Side-chain swaps in a minibinder against a Micrococcaceae TIR domain-containing protein

The target was a TIR domain-containing protein from Micrococcaceae, possibly a single domain of it.

Target sequence: MQRIFLSHQSDDKPIVRQVQSELLLMGAEPFFDELSILNGEIIPGRIEDALETVNVFVLFWSATAAKSDWVKVERQAAWAKFRADEQGFLVVMLDDTPLPETLAYKKYIKADTEEAREIIAREILGLQHGARLIKAVQNTLETWGIDVAFNEGYGPYAGCPSCGAGTPEIEEFVVPDPTRETTYGYIRCTKCKWSGGGGEVSSY

Starting minibinder, 78 residues: SERRRRLIESVEAEAEELIDEARERGIADVEEVVALLRLLPQTVAYLLRNSDDDEIDEIQETLQEVFDEARDIIRSAR

Predicted starting complex, target first:
């Protein structure tokens, strides 16, 4: 069962309550501030305790959330717990309010239209299924002692698929195309002539 | 050997089947999942180069476990 903390400002409560209801119907266990207040289980010094049983922290971000001292306390506690876990901290952007710089690299769901807002719960759970798959494969690779690297133009790799040279024997390079205003990323094996890639990269 | 080739081909087939199912179920960020699943066949090929029969048995058991787990995760996504 997925226990999901739904951090939000009270002005955003109507949409968060809708998401909570949908998560419950999908078999998740959402933690909603209103439920905690009704049960009397949340005290200012106990946010860390509540986060110990939570698989996912979801920050609903808006102009009013950005100004909320209470939401700030909640996201700072979650940041301490989930800072290295890309899948354990999610942001749902309810408008175009900029995120703090420390959160700019987290996965997010853009939900600034009514259509996008109708599918937030599905997207939260879809990201969780993807994260579980990624972890399962990564744990298997770690069990085998496989050194995995990542190249934006090629994807993940664990050495040369042609000759079997290890990951450190793989070089990364880029080919800029100023005419198309893009750059293509590649990898190549230093032990044989194999190369791969050709995907667009963010910047060069 | 023929055993090693069949195992690699089996891993390729299973990975592609899981990829197809993950896309049908609408798993978000599926392309990261796809890339990792496609890494498994080449990783197994690397491991099998230096494995004896007992080590191949262990690799097969581990593969069965991760594929069963991945399948359960994908089929629970609705």
């Amino acid at each position: 069962m997925q226990r999901i903390f739904l951090s939000h400002q009270s002005d955003d409560k109507p949409i968060v309550r809708q998401v909570q209801s949908e998560l419950l119907l999908m078999g998740a266990e959402p933690f909603f501030d209103e439920l905690s207040i009704l049960n009397g289980e949340i005290i200012p010094g106990r946010i860390e305790d509540a986060l110990e049983t939570v698989n996912v922290f979801v920050l609903f971000w808006s102009a009013t959330a950005a100004k909320s001292d209470w939401v700030k306390v909640e996201r700072q506690a979650a940041w301490a717990k989930f800072r290295a876990d890309e899948q354990g901290f999610l942001v749902v952007m309810l408008d175009d309010t900029p995120l703090p710089e420390t959160l700019a690299y987290k996965k997010y769901i853009k939900a600034d239209t009514e259509e996008a807002r109708e599918i937030i719960a599905r997207e939260i759970l879809g990201l969780q299924h993807g994260a579980r798959l990624i972890k399962a494969v990564q744990n298997t690779l770690e069990t085998w002692g496989i050194d995995v690297a990542f190249n934006e133009g090629y994807g993940p790799y664990a050495g040369c698929p042609s000759c079997g040279a290890g990951t450190p024997e793989i070089e990364e390079f880029v080919v800029p195309d100023p005419t198309r205003e893009t750059t293509y990323g590649y990898i190549r094996c230093t032990k044989c002539k194999w190369s791969g890639g050709g995907g667009e990269v963010s910047s060069y | 050997s023929e055993r090693r080739r069949r195992l690699i081909e089996s891993v390729e087939a299973e990975a592609e089947e899981l990829i197809d199912e993950a896309r049908e179920r609408g798993i978000a960020d599926v392309e990261e999942v796809v890339a990792l699943l496609r890494l498994l066949p080449q990783t197994v090929a690397y491991l099998l180069r230096n494995s004896d029969d007992d080590e191949i048995d262990e690799i097969q058991e581990t593969l069965q476990e991760v594929f069963d787990e991945a399948r359960d995760i994908i089929r629970s996504a609705r």

The target's site combined a helical stretch, bearing hydrophobic L133, I134, V137, L141 and W144, with strands and loops from I146 to E169. The binder faced it with its second and third helices and the loop preceding them. Below, residues numbered up to 78 are the binder's, and higher numbers are the target's. All structures and binding outcomes here were computed, and none was measured.

1. Swapping I to N at position 73, in the third helix, left predicted affinity about the same. Isoleucine lay against target H129, R132 and L133, whereas asparagine kept only H129. Among other shifts, binder E69 gained a salt bridge to R132, which may have offset the lost packing.

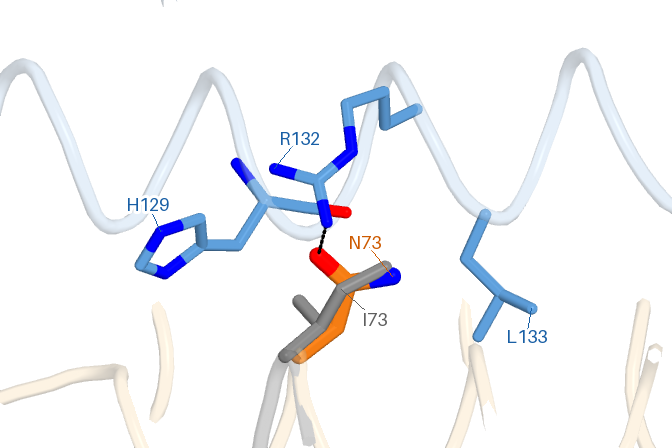
I to N at position 73, with the old side chain gray, the new one orange, and target H129, R132 and L133 blue. These views use one predicted model apiece and draw its polar contacts as dashes; a bond that most other predictions lack is treated as absent in the text.

2. With T to I at position 43, in the second helix, the variant matched the starting design in silico. Isoleucine retained threonine's contacts with target L141, W144 and I146 and added A158, but the extra hydrophobic contact brought no evident benefit.

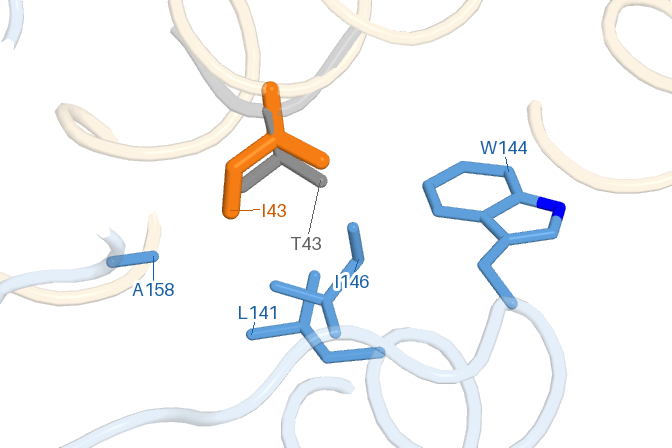
T to I at position 43, with target L141, W144, I146 and A158.

3. The swap of Y to F at position 46, in the second helix, was expected to have little effect on affinity. The ring stayed against target I146 and also met G164, suggesting that the hydroxyl was dispensable.

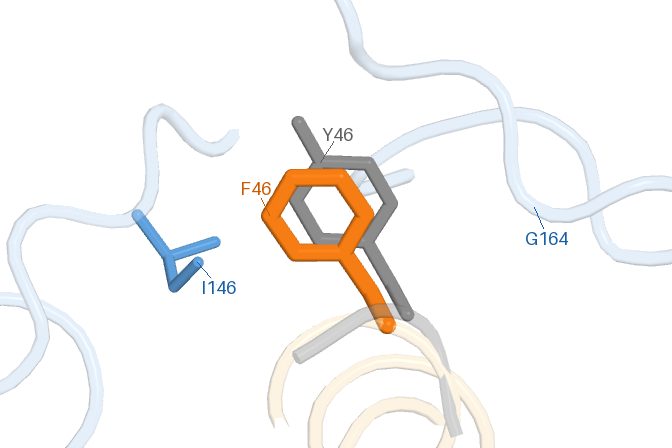
Y to F at position 46, beside target I146 and G164.

4. After L to P at position 39, in the second helix, predicted affinity held steady. Leucine's contacts with target V148, P156 and Y157 gave way to contact with P161. Proline usually strains a helix, but new hydrogen bonds from binder A28 and Q42 to the target backbone may have compensated.

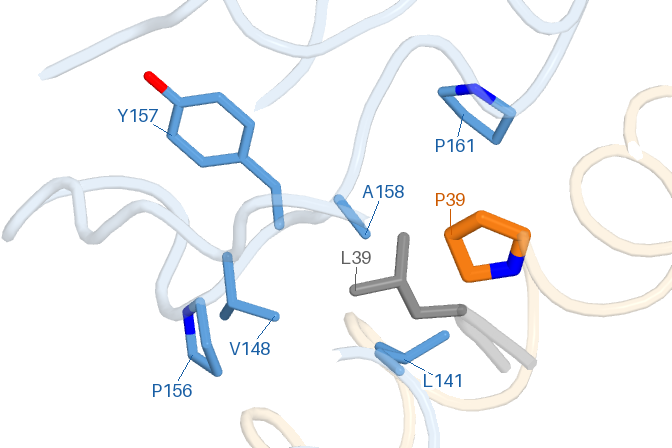
L to P at position 39, near target V148, P156, Y157 and P161.

5. Changing Y to D at position 46 made little difference in silico. Aspartate lost target I146 and only grazed C160 and G164, so the aromatic ring also appeared inessential.

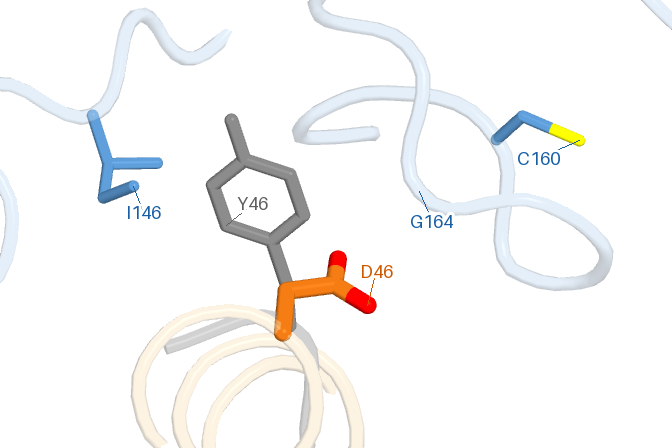
Y to D at position 46, with target I146, C160 and G164.

6. The variant with A to S at position 28, in the loop before the second helix, outperformed the starting design in silico. Serine kept alanine's contact with target L127 and added hydrogen bonds to the backbone of G126, L127 and G130. A small polar side chain probably helped anchor the loop against these exposed backbone groups. This became the best design so far.

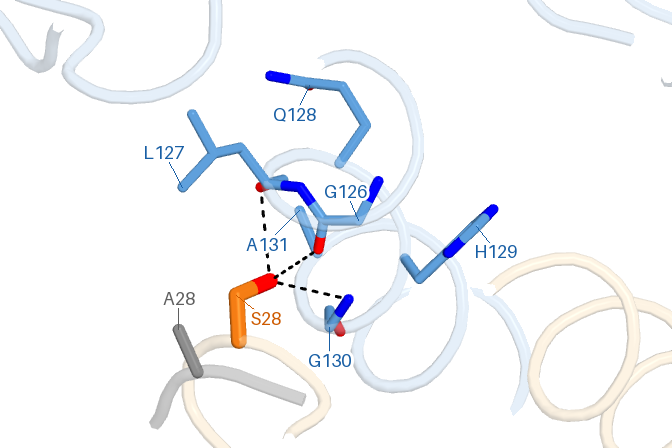
A to S at position 28, beside target G126, L127 and G130.

7. Swapping A to D at position 70, in the third helix, left predicted affinity level with the best design so far. Alanine had scarcely reached target L133, while aspartate rested against it, and binder Q42 gained a hydrogen bond to the backbone of G159. Placing a charge beside leucine may have cancelled any gain.

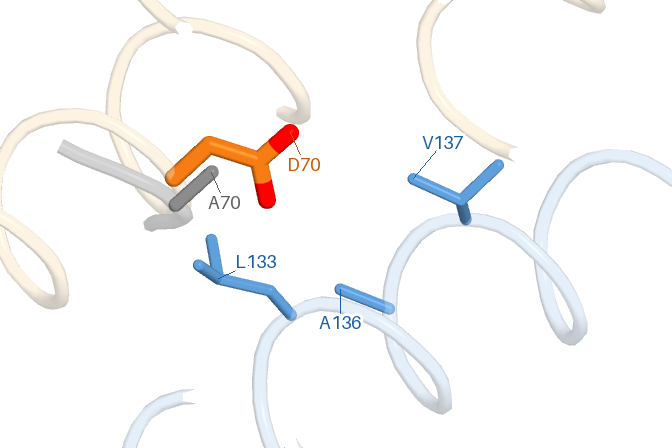
A to D at position 70, with target L133, A136 and V137.

8. With S to N at position 28, no real change in affinity was expected. Asparagine lost the hydrogen bond to target G126 but preserved those to L127 and G130. Either polar side chain seemed able to anchor the loop, and serine was retained.

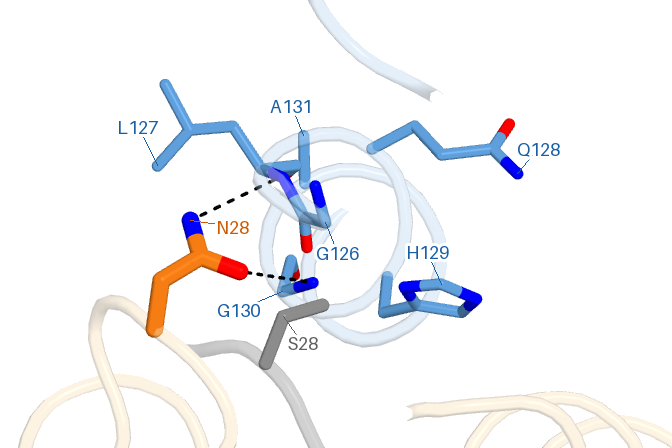
S to N at position 28, near target G126, L127 and G130.

9. On swapping T to A at position 43, predicted affinity increased. Alanine still touched target W144 and I146 but no longer reached L141. Binder Q42 gained a hydrogen bond to the backbone of G159, while S28 lost its bond to G130. Since isoleucine had been neutral here, removing the hydroxyl was unlikely to be the whole explanation. Threonine and isoleucine both branch near the backbone, and small, helix-favoring alanine may have let the helix sit better. The swap was carried forward with S28.

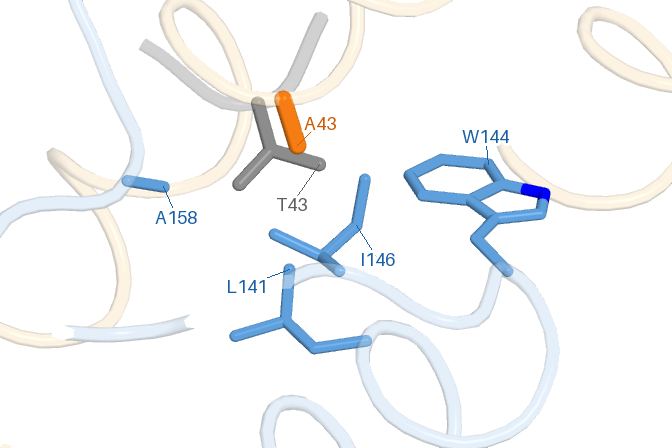
T to A at position 43, with target L141, W144, I146 and A158.

10. The variant with Y to R at position 46 performed like the best design so far in silico. Tyrosine at this stage touched target G166. Arginine added I146 and G164, hydrogen bonds to the backbone of D147 and A158, and a salt bridge with D147. The cost of ordering and desolvating arginine may have balanced these gains, and tyrosine stayed.

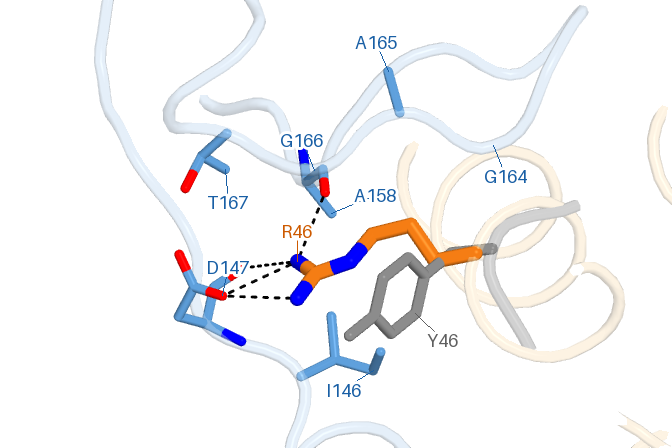
Y to R at position 46, among target I146, D147, A158, G164 and G166.

11. The swap of A to R at position 45, in the second helix, was expected to enhance affinity. Alanine had touched only target P161, whereas arginine lay along P161 and S162 and hydrogen-bonded to the backbone of both. Its reach and hydrogen-bond donors probably suited this loop's carbonyls. Elsewhere, binder S28 regained its bond to G130, and Q42 lost one to Y154. R45 joined S28 and A43 in the best design so far.

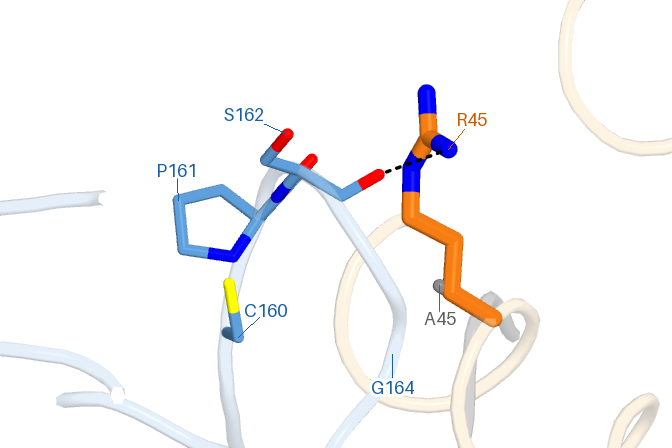
A to R at position 45, beside target P161 and S162.

12. With L to A at position 40, in the second helix, predicted affinity decreased sharply. Leucine had rested on target V137, while alanine made no lasting contact. The binder's loop also suffered, as I27 lost H129 and S28 lost its hydrogen bonds to L127 and G130. Leucine's bulk may therefore have supported the wider binding geometry, especially as earlier variants had lost its V137 contact without penalty. Leucine was kept.

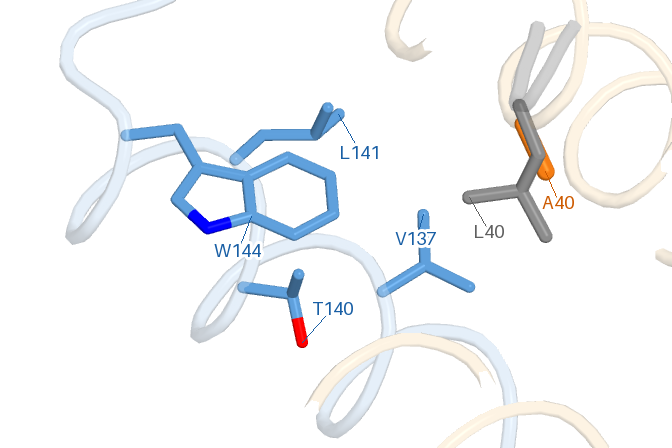
L to A at position 40, with target V137, T140, L141 and W144.

13. Swapping A to S at position 77, near the end of the third helix, left predicted affinity essentially unchanged. Both residues touched target H129, and the added hydroxyl found no hydrogen-bond partner on the target.

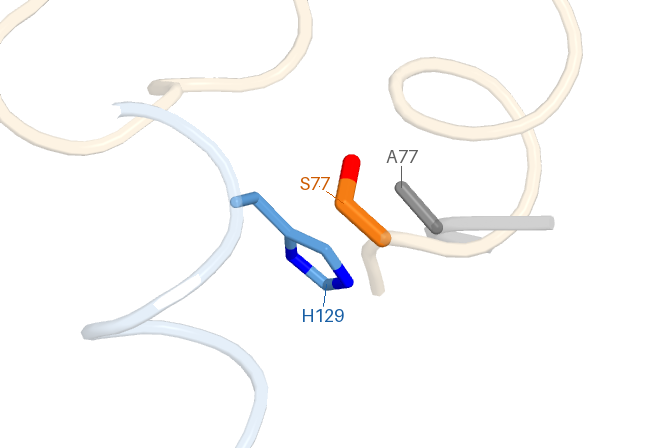
A to S at position 77, beside target H129.

14. The variant with T to I at position 62, in the third helix, was on a par with the best design so far in silico. Either side chain leaned on target W144, and the more hydrophobic one reached nothing new.

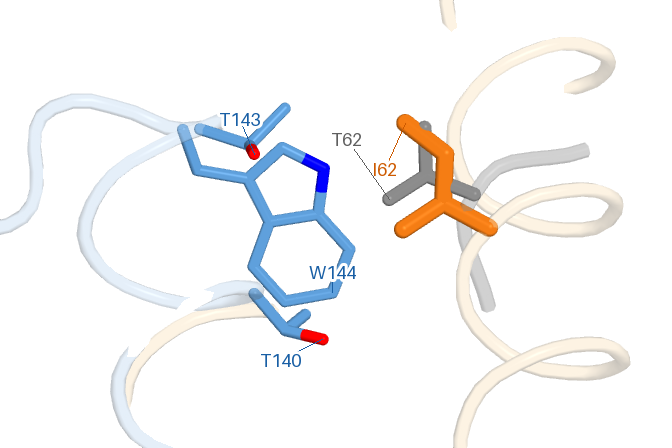
T to I at position 62, near target T140, T143 and W144.

15. Changing Q to E at position 42, in the second helix, was expected to leave affinity much as it was. Glutamate preserved the contacts with target A158 and P161 and the hydrogen bond to the A158 backbone. The bond to G159 disappeared, as did that from binder S28 to G130, apparently at little cost. Glutamine remained.

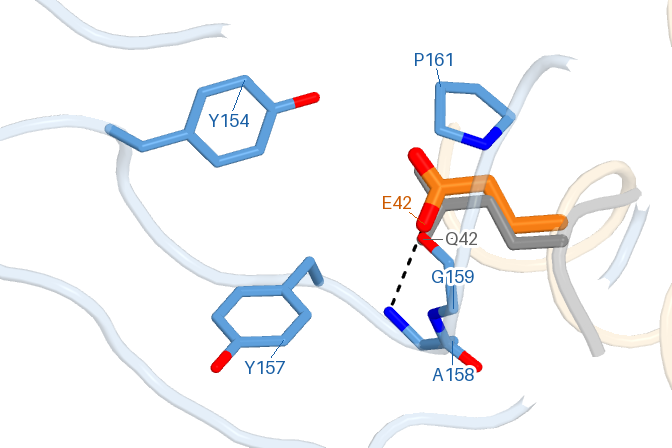
Q to E at position 42, with target A158, G159 and P161.

16. The variant with L to Y at position 47, in the second helix, underperformed the best design so far in silico. Leucine contacted both target W144 and I146, whereas tyrosine kept only W144. The larger, flatter side chain probably fitted this hydrophobic patch less well, and the swap was dropped.

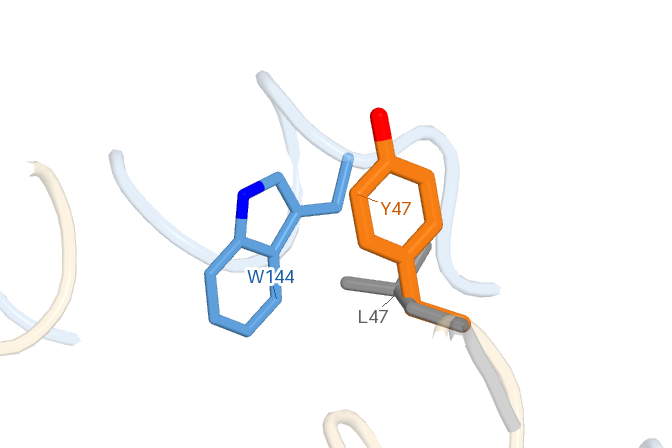
L to Y at position 47, beside target W144.

The best design overall combined A to S at position 28, T to A at position 43 and A to R at position 45. It far outperformed the starting design in silico, and its interface was predicted with confidence.

Final sequence: SERRRRLIESVEAEAEELIDEARERGISDVEEVVALLRLLPQAVRYLLRNSDDDEIDEIQETLQEVFDEARDIIRSAR

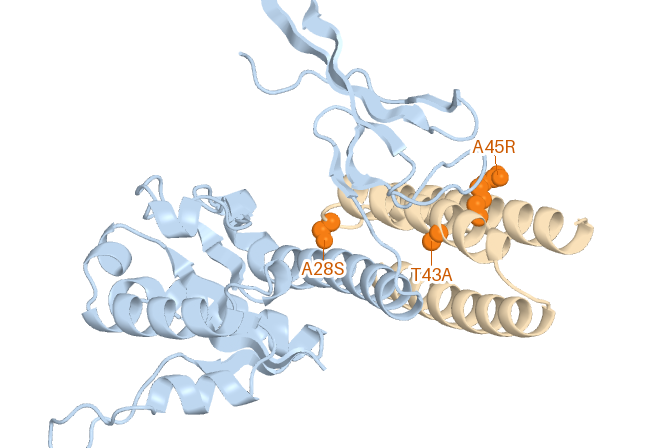
The final complex, with the target pale blue, the binder pale orange and the side chains changed from the start as orange spheres.

For this target, the predictions favored a hydrophobic center flanked by hydrogen bonds to the target backbone. Binder V33, L36 and L40 covered the target helix around I134 and V137, while A43, V44, L47, T62 and L63 surrounded W144. Where tested, the preferences were for leucine at positions 40 and 47 and a small alanine at 43. On the flanks, the predictions favored serine or asparagine at 28, facing target L127 and G130, and arginine at 45, facing P161 and S162. Positions 39, 42, 46, 62, 70, 73 and 77 tolerated the swaps tried without improving, even when contacts were added. The changes to avoid were tyrosine at 47 and, above all, shortening L40 to alanine.